Substitutions in a minibinder against a Spirosoma HTH LytTR-type domain-containing protein

The target is an HTH LytTR-type domain-containing protein from Spirosoma, possibly represented here by a single domain.

Target sequence: MKQSLRTKGAHIRFDQQKVLYLTGEENYSHIHLTNGEVILMSRTLKWFEKRWPSFVRVHKHTLINPQHAFRVKRAARLTLPSYLVMRDQTQLLISRRRVTRVIAQLSFMPEIGYERQPYLFQADAGKRILIPGAPKTNSYRDAGQIRH

Starting binder sequence: QTIYERFIREKRPDIKKQLKEIRAHYKKNGEFSEEDKEELKEIKEFMKENPDDMKPLDSELKELMELMKQ

Predicted starting complex, target first:
């Protein structure tokens, strides 16, 4: 289902199924699409949360589409990081304080995998892990409409 | 629902193991490290959010928190 977004002075149309996740920074959000495009919007993640209530907030700076979530990698120790792997293999940090709520929200999606990380700490060095607030982008567009 | 039920069920033995390790560190070193103190704080917060599933561990946490005050 296509959903129109209305912003101050702009009318934007998105197919939510083409959104992988959003990253937020101050008053802006980057929408990461399944085709690799990144759209800059002058709206906060909170604004998108209200418009897309099925999306899950995994971090202060990250909102994800659960339709594209692949696997939760849950840390065994409470002081170690947990991650959500998206279908494009991007690994997104889950805030330690949000892990329980995120897993509860994702539990409605039976296809999402679940992996308990080894008890011993092991950094995933050398692999790309998206740091909230510093989005990986292939291209930029001004805030506008995506027609389908 | 299954991954949430798995998470809650699996977290209790994880926390029990963490508490056991923290106690062992205390017995060996005579004091709690800053890392162990941070872990105890995180465990306390997690157990507050999940009280029914974590109840068997309450007394073990309370004992360690009392030791930390001494």
């Amino acid at each position: 289902m296509k959903q129109s977004l209305r912003t101050k002075g702009a009318h934007i149309r998105f197919d939510q199924q083409k959104v992988l996740y959003l990253t937020g920074e101050e008053n802006y959000s980057h929408i990461h699409l399944t085709n690799g495009e990144v759209i800059l919007m002058s709206r906060t993640l909170k604004w998108f949360e209200k418009r897309w209530p099925s999306f899950v907030r995994v971090h202060k700076h990250t909102l994800i589409n659960p339709q594209h979530a692949f696997r939760v990698k849950r840390a065994a120790r409470l002081t170690l990081p947990s991650y959500l792997v998206m279908r494009d293999q991007t690994q997104l940090l889950i805030s330690r304080r949000r892990v329980t709520r995120v897993i509860a929200q994702l539990s409605f999606m039976p296809e999402i995998g679940y992996e308990r990380q080894p008890y011993l700490f092991q950094a995933d060095a050398g692999k790309r892990i998206l740091i909230p607030g510093a989005p990986k982008t292939n291209s930029y567009r001004d805030a506008g409409q995506i027609r389908h | 629902q299954t991954i949430y039920e798995r998470f809650i069920r699996e977290k209790r033995p994880d926390i029990k193991k963490q508490l056991k390790e923290i106690r062992a560190h205390y017995k060996k070193n005579g004091e709690f490290s800053e890392e162990d103190k941070e872990e105890l704080k995180e465990i306390k917060e997690f157990m507050k959010e999940n009280p029914d599933d974590m109840k068997p561990l309450d007394s073990e946490l309370k004992e360690l928190m009392e030791l930390m005050k001494q």

None of these binders was made or assayed, and all structures and binding effects are predictions.

Candidate 1 introduces Q1→T + E42→L + I43→A into the starting binder, the initial reference, and the predicted verdict is weaker binding. In the binder's second helix, L42 touches target L78 and T79 but cannot keep the glutamate's salt bridges to target R96 and R97. The short A43 only grazes target L78, and binder F46 also leaves that leucine. Position 1 has no steady contact in either form. Both helix substitutions plausibly cost binding, despite a new bridge from binder E45 to target R97.

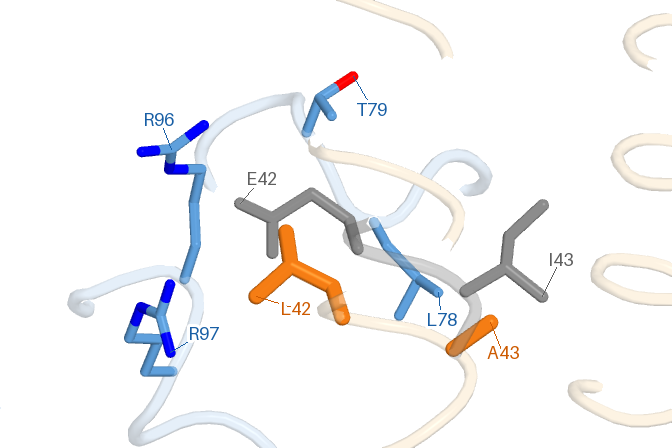
E42→L + I43→A near target L78, T79, R96 and R97, with old side chains in gray, new ones in orange and target residues in blue. Each close-up shows one of several predicted models, with close polar atoms joined by dashes; the text follows the consensus of the predictions, so the two can differ.

With F7→M in candidate 2, predicted affinity falls sharply. In the first helix, F7 lies against target R74, V99, T100, I103 and Y114, and with methionine no reliable binding arrangement emerges. A slender, flexible side chain probably cannot fill this largely nonpolar site as a flat ring does.

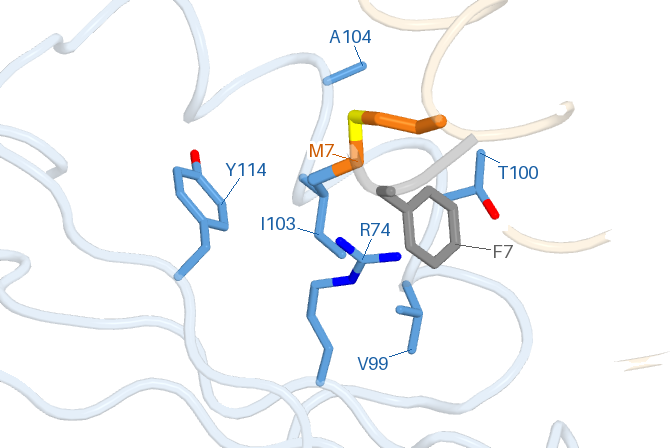
F7→M among target R74, V99, T100, I103, A104 and Y114.

Carrying E10→L + Q18→W + E21→K, candidate 3 is predicted to bind far less well than the reference. Its placement is uncertain, so only the old contacts are informative. Binder E10 pairs with target R74 and hydrogen-bonds to target Y114, while binder Q18 touches target R77 and binder E21 forms a salt bridge with it. Removing two acids and bringing a lysine toward an arginine likely suits this basic surface poorly.

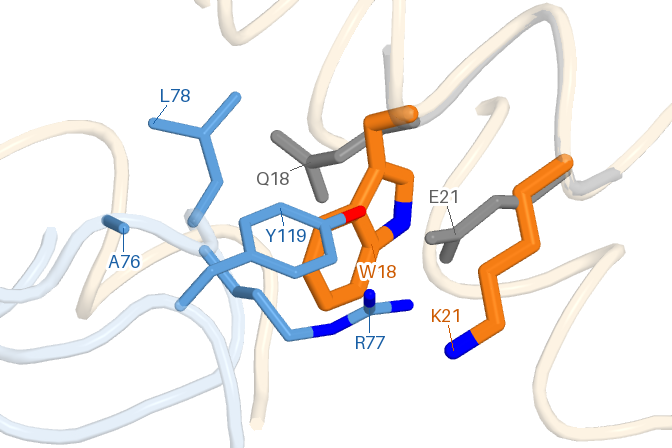
Q18→W + E21→K, overlaid on the reference pose, near target A76, R77, L78 and Y119.

Candidate 4 combines F7→Y + K11→M + Q18→D + E38→A and is judged strongly destabilizing for the modelled complex. No dependable pose is found. Beyond altering positions 7 and 18, the set removes hydrogen bonds from binder K11 to the backbone of target A75 and A76, and the salt bridge from binder E38 to target R96. The loss cannot be assigned to any one substitution.

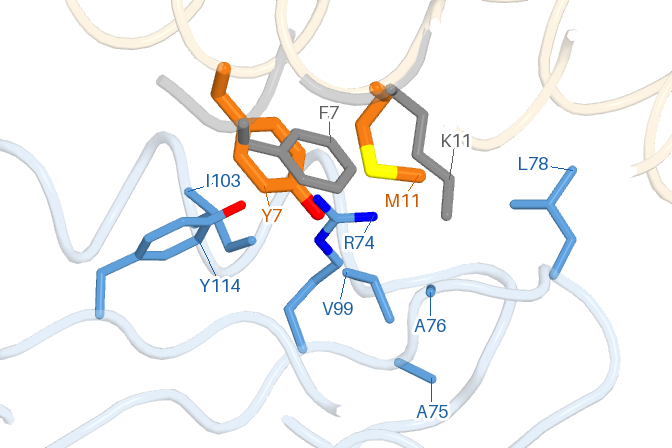
F7→Y + K11→M, overlaid on the reference pose, near target R74, A75, A76, L78, V99, I103 and Y114.

With E39→D in candidate 5, computed affinity stays about where it was. The shorter acid in the second helix gives up a salt bridge to target R77, but keeps touching target T79 and now hydrogen-bonds to it. Binder F7 also trades contact with target V99 for L78. These exchanges appear to cancel, and the starting binder remains the reference.

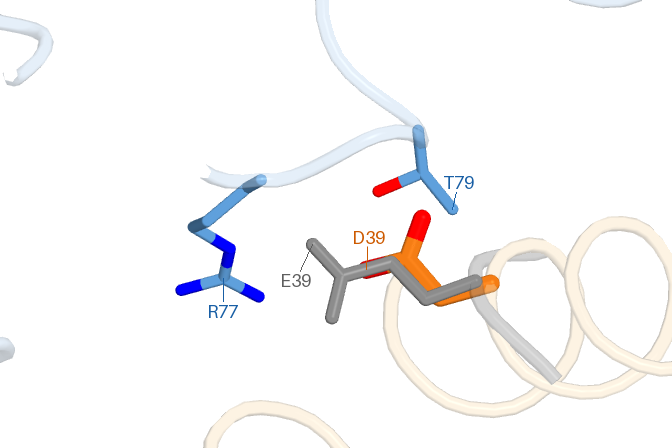
E39→D beside target R77 and T79, with the old binder overlaid on the new pose.

Carrying Q18→N, candidate 6 is improved in predicted binding and becomes the reference. Where glutamine rested against target R77, the shorter asparagine hydrogen-bonds to the backbone of target A76. The second helix adjusts as well: binder D36 replaces E39 as a partner of target R77, and E39 touches target L78 and bonds to its backbone. The shorter amide seems to let both helices fit this target loop better.

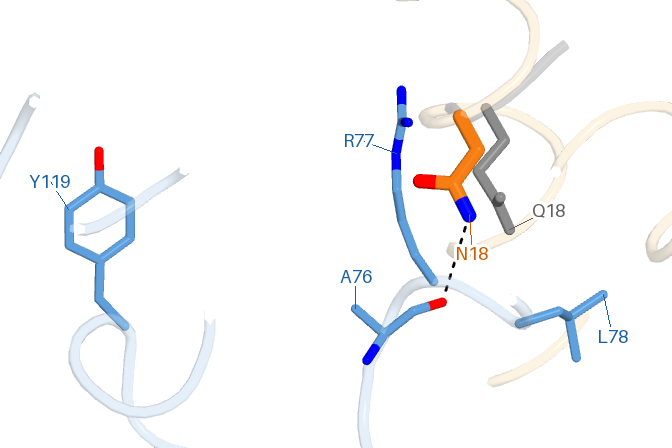
Q18→N near target A76, R77, L78 and Y119.

Candidate 7 makes the single change K11→M, which is neutral for predicted binding and is not retained. The lysine in the first helix holds a positive charge near target R74, whereas methionine makes uncharged contact with target R74 and L78. That apparent benefit may be offset elsewhere, since binder E10 loses its hydrogen bond to target Y114 and binder E42 leaves target L78.

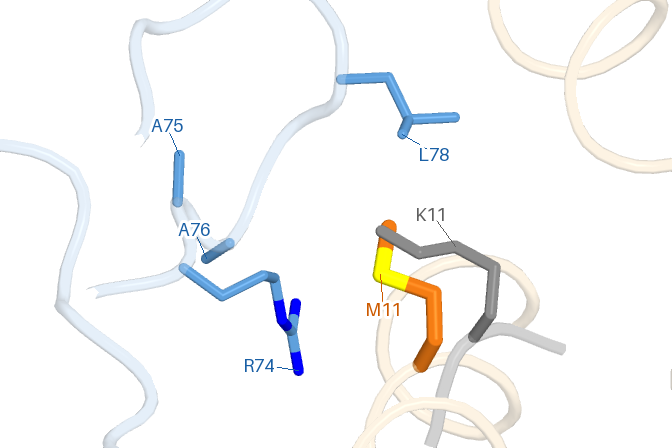
K11→M near target R74, A75, A76 and L78.

With Y4→L in candidate 8, predicted affinity drops steeply. The tyrosine near the start of the first helix covers target I103 and A104, but leucine reaches only A104. Neighbouring binder I3 also loses target I103, L106 and Y114. The larger ring therefore seems to help seat this whole end of the binder against the target's helix.

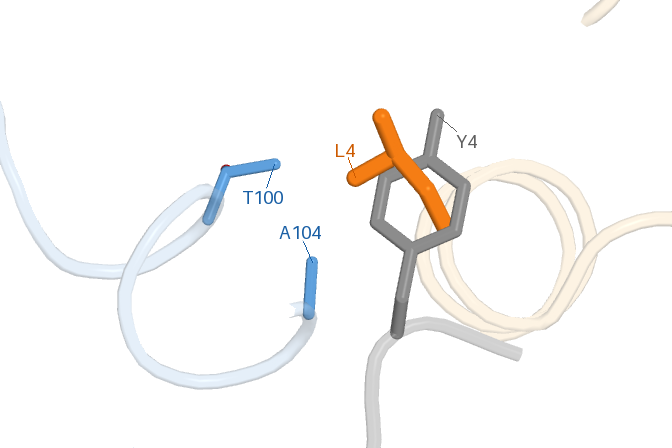
Y4→L near target T100 and A104, with the old binder overlaid on the new pose.

Carrying T2→Q + K11→M + E45→R, candidate 9 is essentially unchanged in modelled binding, and the reference stands. Binder M11 again lies against target R74 and L78, and position 2 loses a faint contact with target S107. In the second helix, R45 touches target R97 but brings like charges together. This repulsion may balance small gains, including contact between binder I3 and target I112.

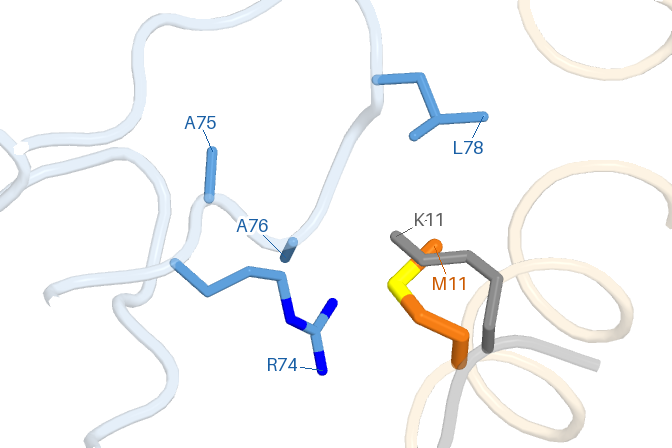
K11→M beside target R74, A75, A76 and L78.

Candidate 10 comprises F7→L + D14→G + E38→R + E42→Q, and the predicted verdict is a large loss of binding. The model cannot place it reliably. Position 7 loses its ring, and glycine, which tends to loosen helices, removes the salt bridges from binder D14 to target R74 and R116. Two acids next to target T79 also become basic or neutral. Any of these could contribute.

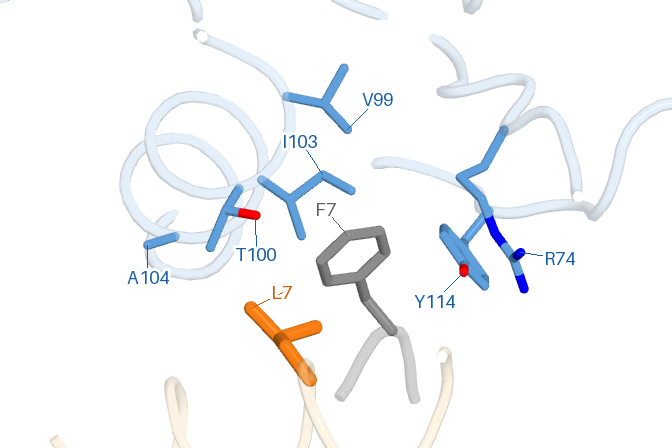
F7→L, overlaid on the reference pose, among target R74, V99, T100, I103, A104 and Y114.

With I43→V in candidate 11, computed affinity falls markedly and no well-defined pose remains. Binder I43 touches target L78 from the second helix, and valine is just one carbon smaller. A close fit around that leucine may matter, but the contacts do not explain so large an effect.

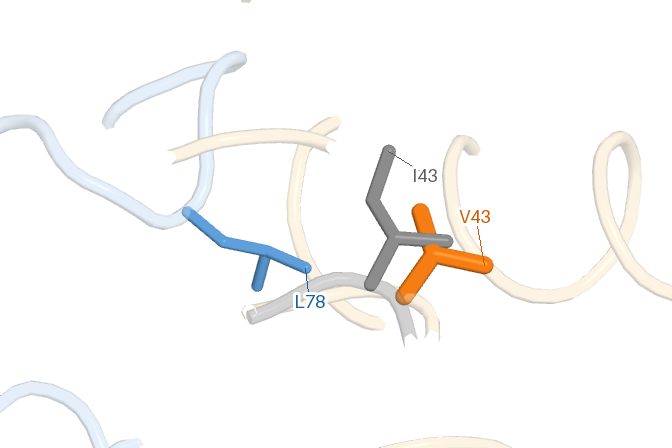
I43→V, overlaid on the reference pose, beside target L78.

Carrying Y4→W + N18→F + E35→F + I43→H, candidate 12 is severely impaired in predicted binding. Its position on the target is unresolved. Phenylalanine cannot form the side-chain hydrogen bond from binder N18 to target A76, histidine puts a polar ring beside target L78, and tryptophan adds bulk near target I103 and A104. Binder E35 had no steady contact to lose. The individual effects are not separable.

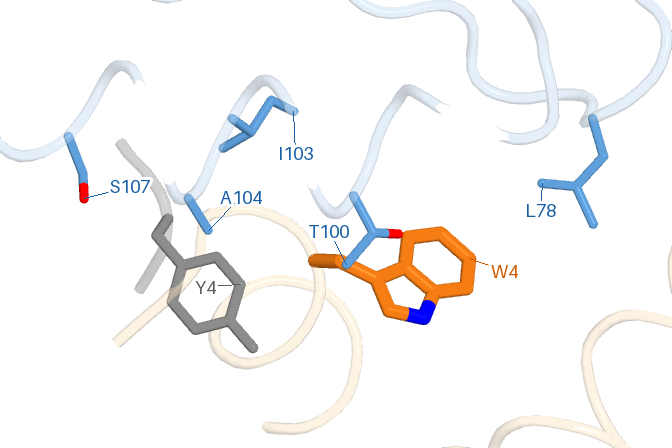
Y4→W, overlaid on the reference pose, near target L78, T100, I103, A104 and S107.

Candidate 13 brings together F7→Y + K11→M + N50→H, a set predicted to stabilize binding, and becomes the reference. Binder Y7 keeps the phenylalanine's contacts and adds a hydrogen bond to target T100. Binder M11 rests against target R74 and L78, while H50, in a binder loop, only brushes target T100. Since K11→M alone was neutral, the new hydroxyl is a plausible contributor, though it is not isolated. The loss in candidate 4, which shares two of these substitutions, probably reflects the different residues accompanying them.

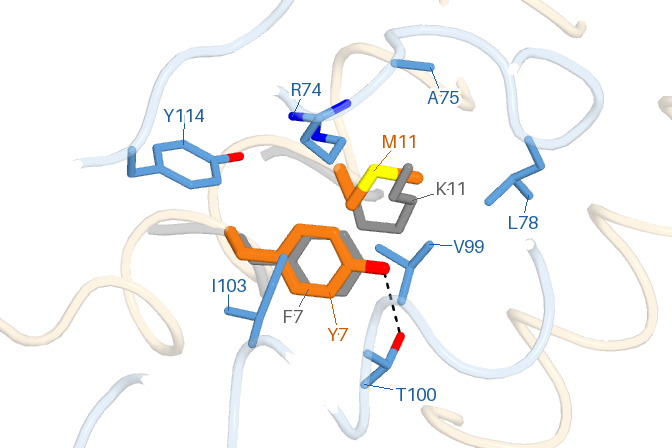
F7→Y + K11→M near target R74, A75, L78, V99, T100, I103 and Y114.

With I3→M + E5→A + P13→V + E42→A in candidate 14, predicted affinity rises, and this design takes over as the reference. Binder M3 keeps target I103, L106, S107 and Y114 and also reaches I112, while the backbone of binder Y4 gains a hydrogen bond to target S107. Binder A42 retains target L78 but not T79. Positions 5 and 13 make no steady target contact, although replacing a proline may steady the first helix. The credit belongs to the set.

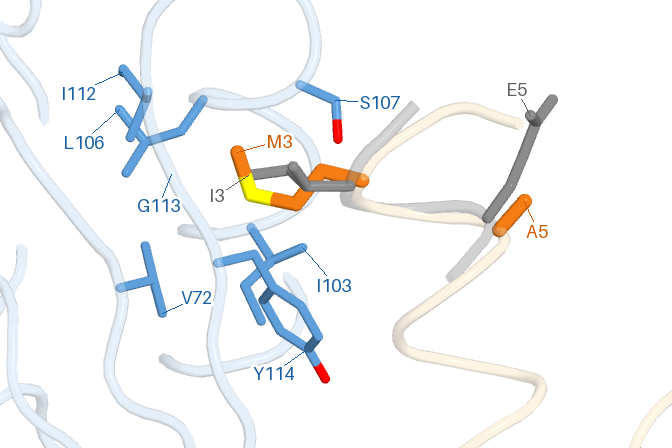
I3→M + E5→A near target V72, I103, L106, S107, I112, G113 and Y114.

Carrying R6→Y, candidate 15 is predicted to bind about as well as the reference and is not kept. The arginine in the first helix touches target Y114, whereas tyrosine finds no lasting partner, and binder E10 loses its salt bridge to target R74. The contacts do not explain why these losses cost so little.

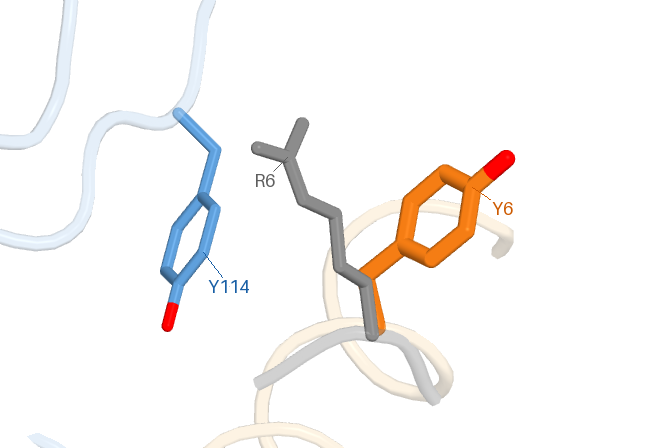
R6→Y beside target Y114.

Candidate 16 applies Y4→K + M11→L + H25→R and is computed to be destabilizing for binding, so the reference stays. Binder K4 keeps target A104 and the backbone bond to S107 but loses I103, as leucine did at this position. Binder L11 preserves the methionine's contacts. Farther along the first helix, R25 gives up the histidine's contact with target F121 and approaches the like charge of target R77. Positions 4 and 25 are the likelier causes.

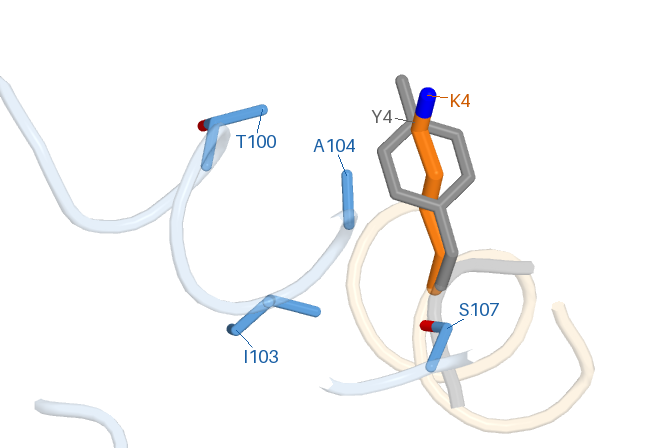
Y4→K near target T100, I103, A104 and S107.

With M3→I + N18→E + H25→Q + E38→A in candidate 17, predicted affinity falls, and the substitutions are discarded. Binder I3 misses target L106, Q25 leaves target F121, and A38 loses the salt bridge to target R96. Binder E18 trades the hydrogen bond to target A76 for a salt bridge to R77, but binder E21 loses its own bridge to that arginine. The added acid thus seems to compensate little for the losses.

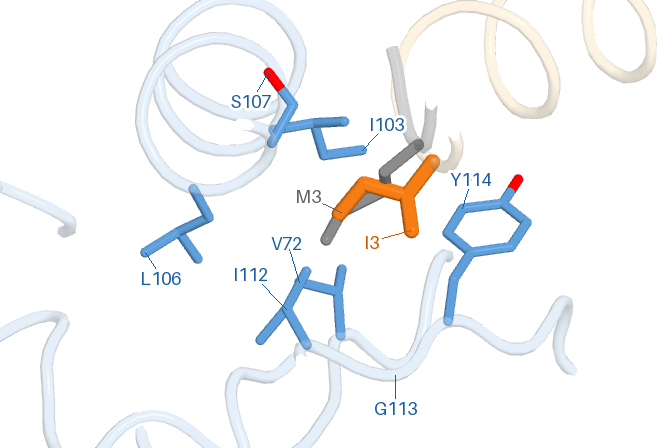
M3→I near target V72, I103, L106, S107, I112, G113 and Y114.

The best design overall is candidate 14, which carries I3→M + E5→A + F7→Y + K11→M + P13→V + Q18→N + E42→A + N50→H. It is predicted to bind far better than the starting binder, with a confidently modelled interface.

Final binder sequence: QTMYARYIREMRVDIKKNLKEIRAHYKKNGEFSEEDKEELKAIKEFMKEHPDDMKPLDSELKELMELMKQ

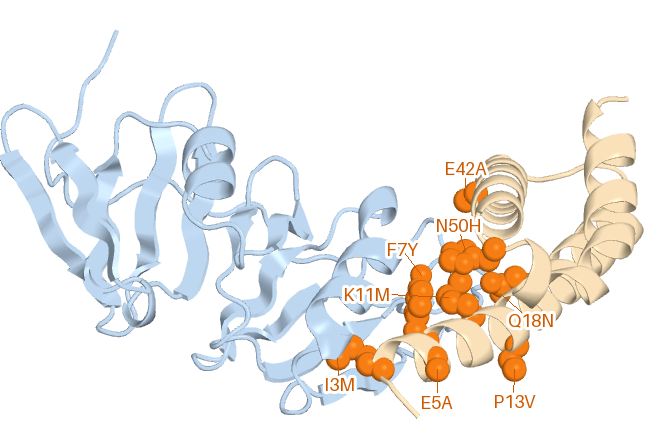
The final complex, with the target in pale blue, the binder in pale orange and side chains that differ from the start as orange spheres.

The predictions favor a binder that covers the target's nonpolar patch around V99, I103, L106 and Y114 with aromatic rings at positions 4 and 7. The best design has tyrosine at both, with Y7 also bonding to target T100, and a long nonpolar methionine at 3. Along the target loop from A76 to T79, the predictions prefer asparagine at binder position 18 and isoleucine at 43, with binder M11, A42 and F46 also surrounding target L78.

Around these contacts, the favored design meets target arginines with acids: binder E10 and D14 at R74, D14 at R116, E21 and D36 at R77, and E38 at R96. Support for these comes mainly from combined substitutions, and not every salt bridge appears essential. The predictions argue against nonaromatic replacements at 4 or 7 and against shortening I43. Less directly, they disfavor removing several acids at once or placing positive charges near target R77.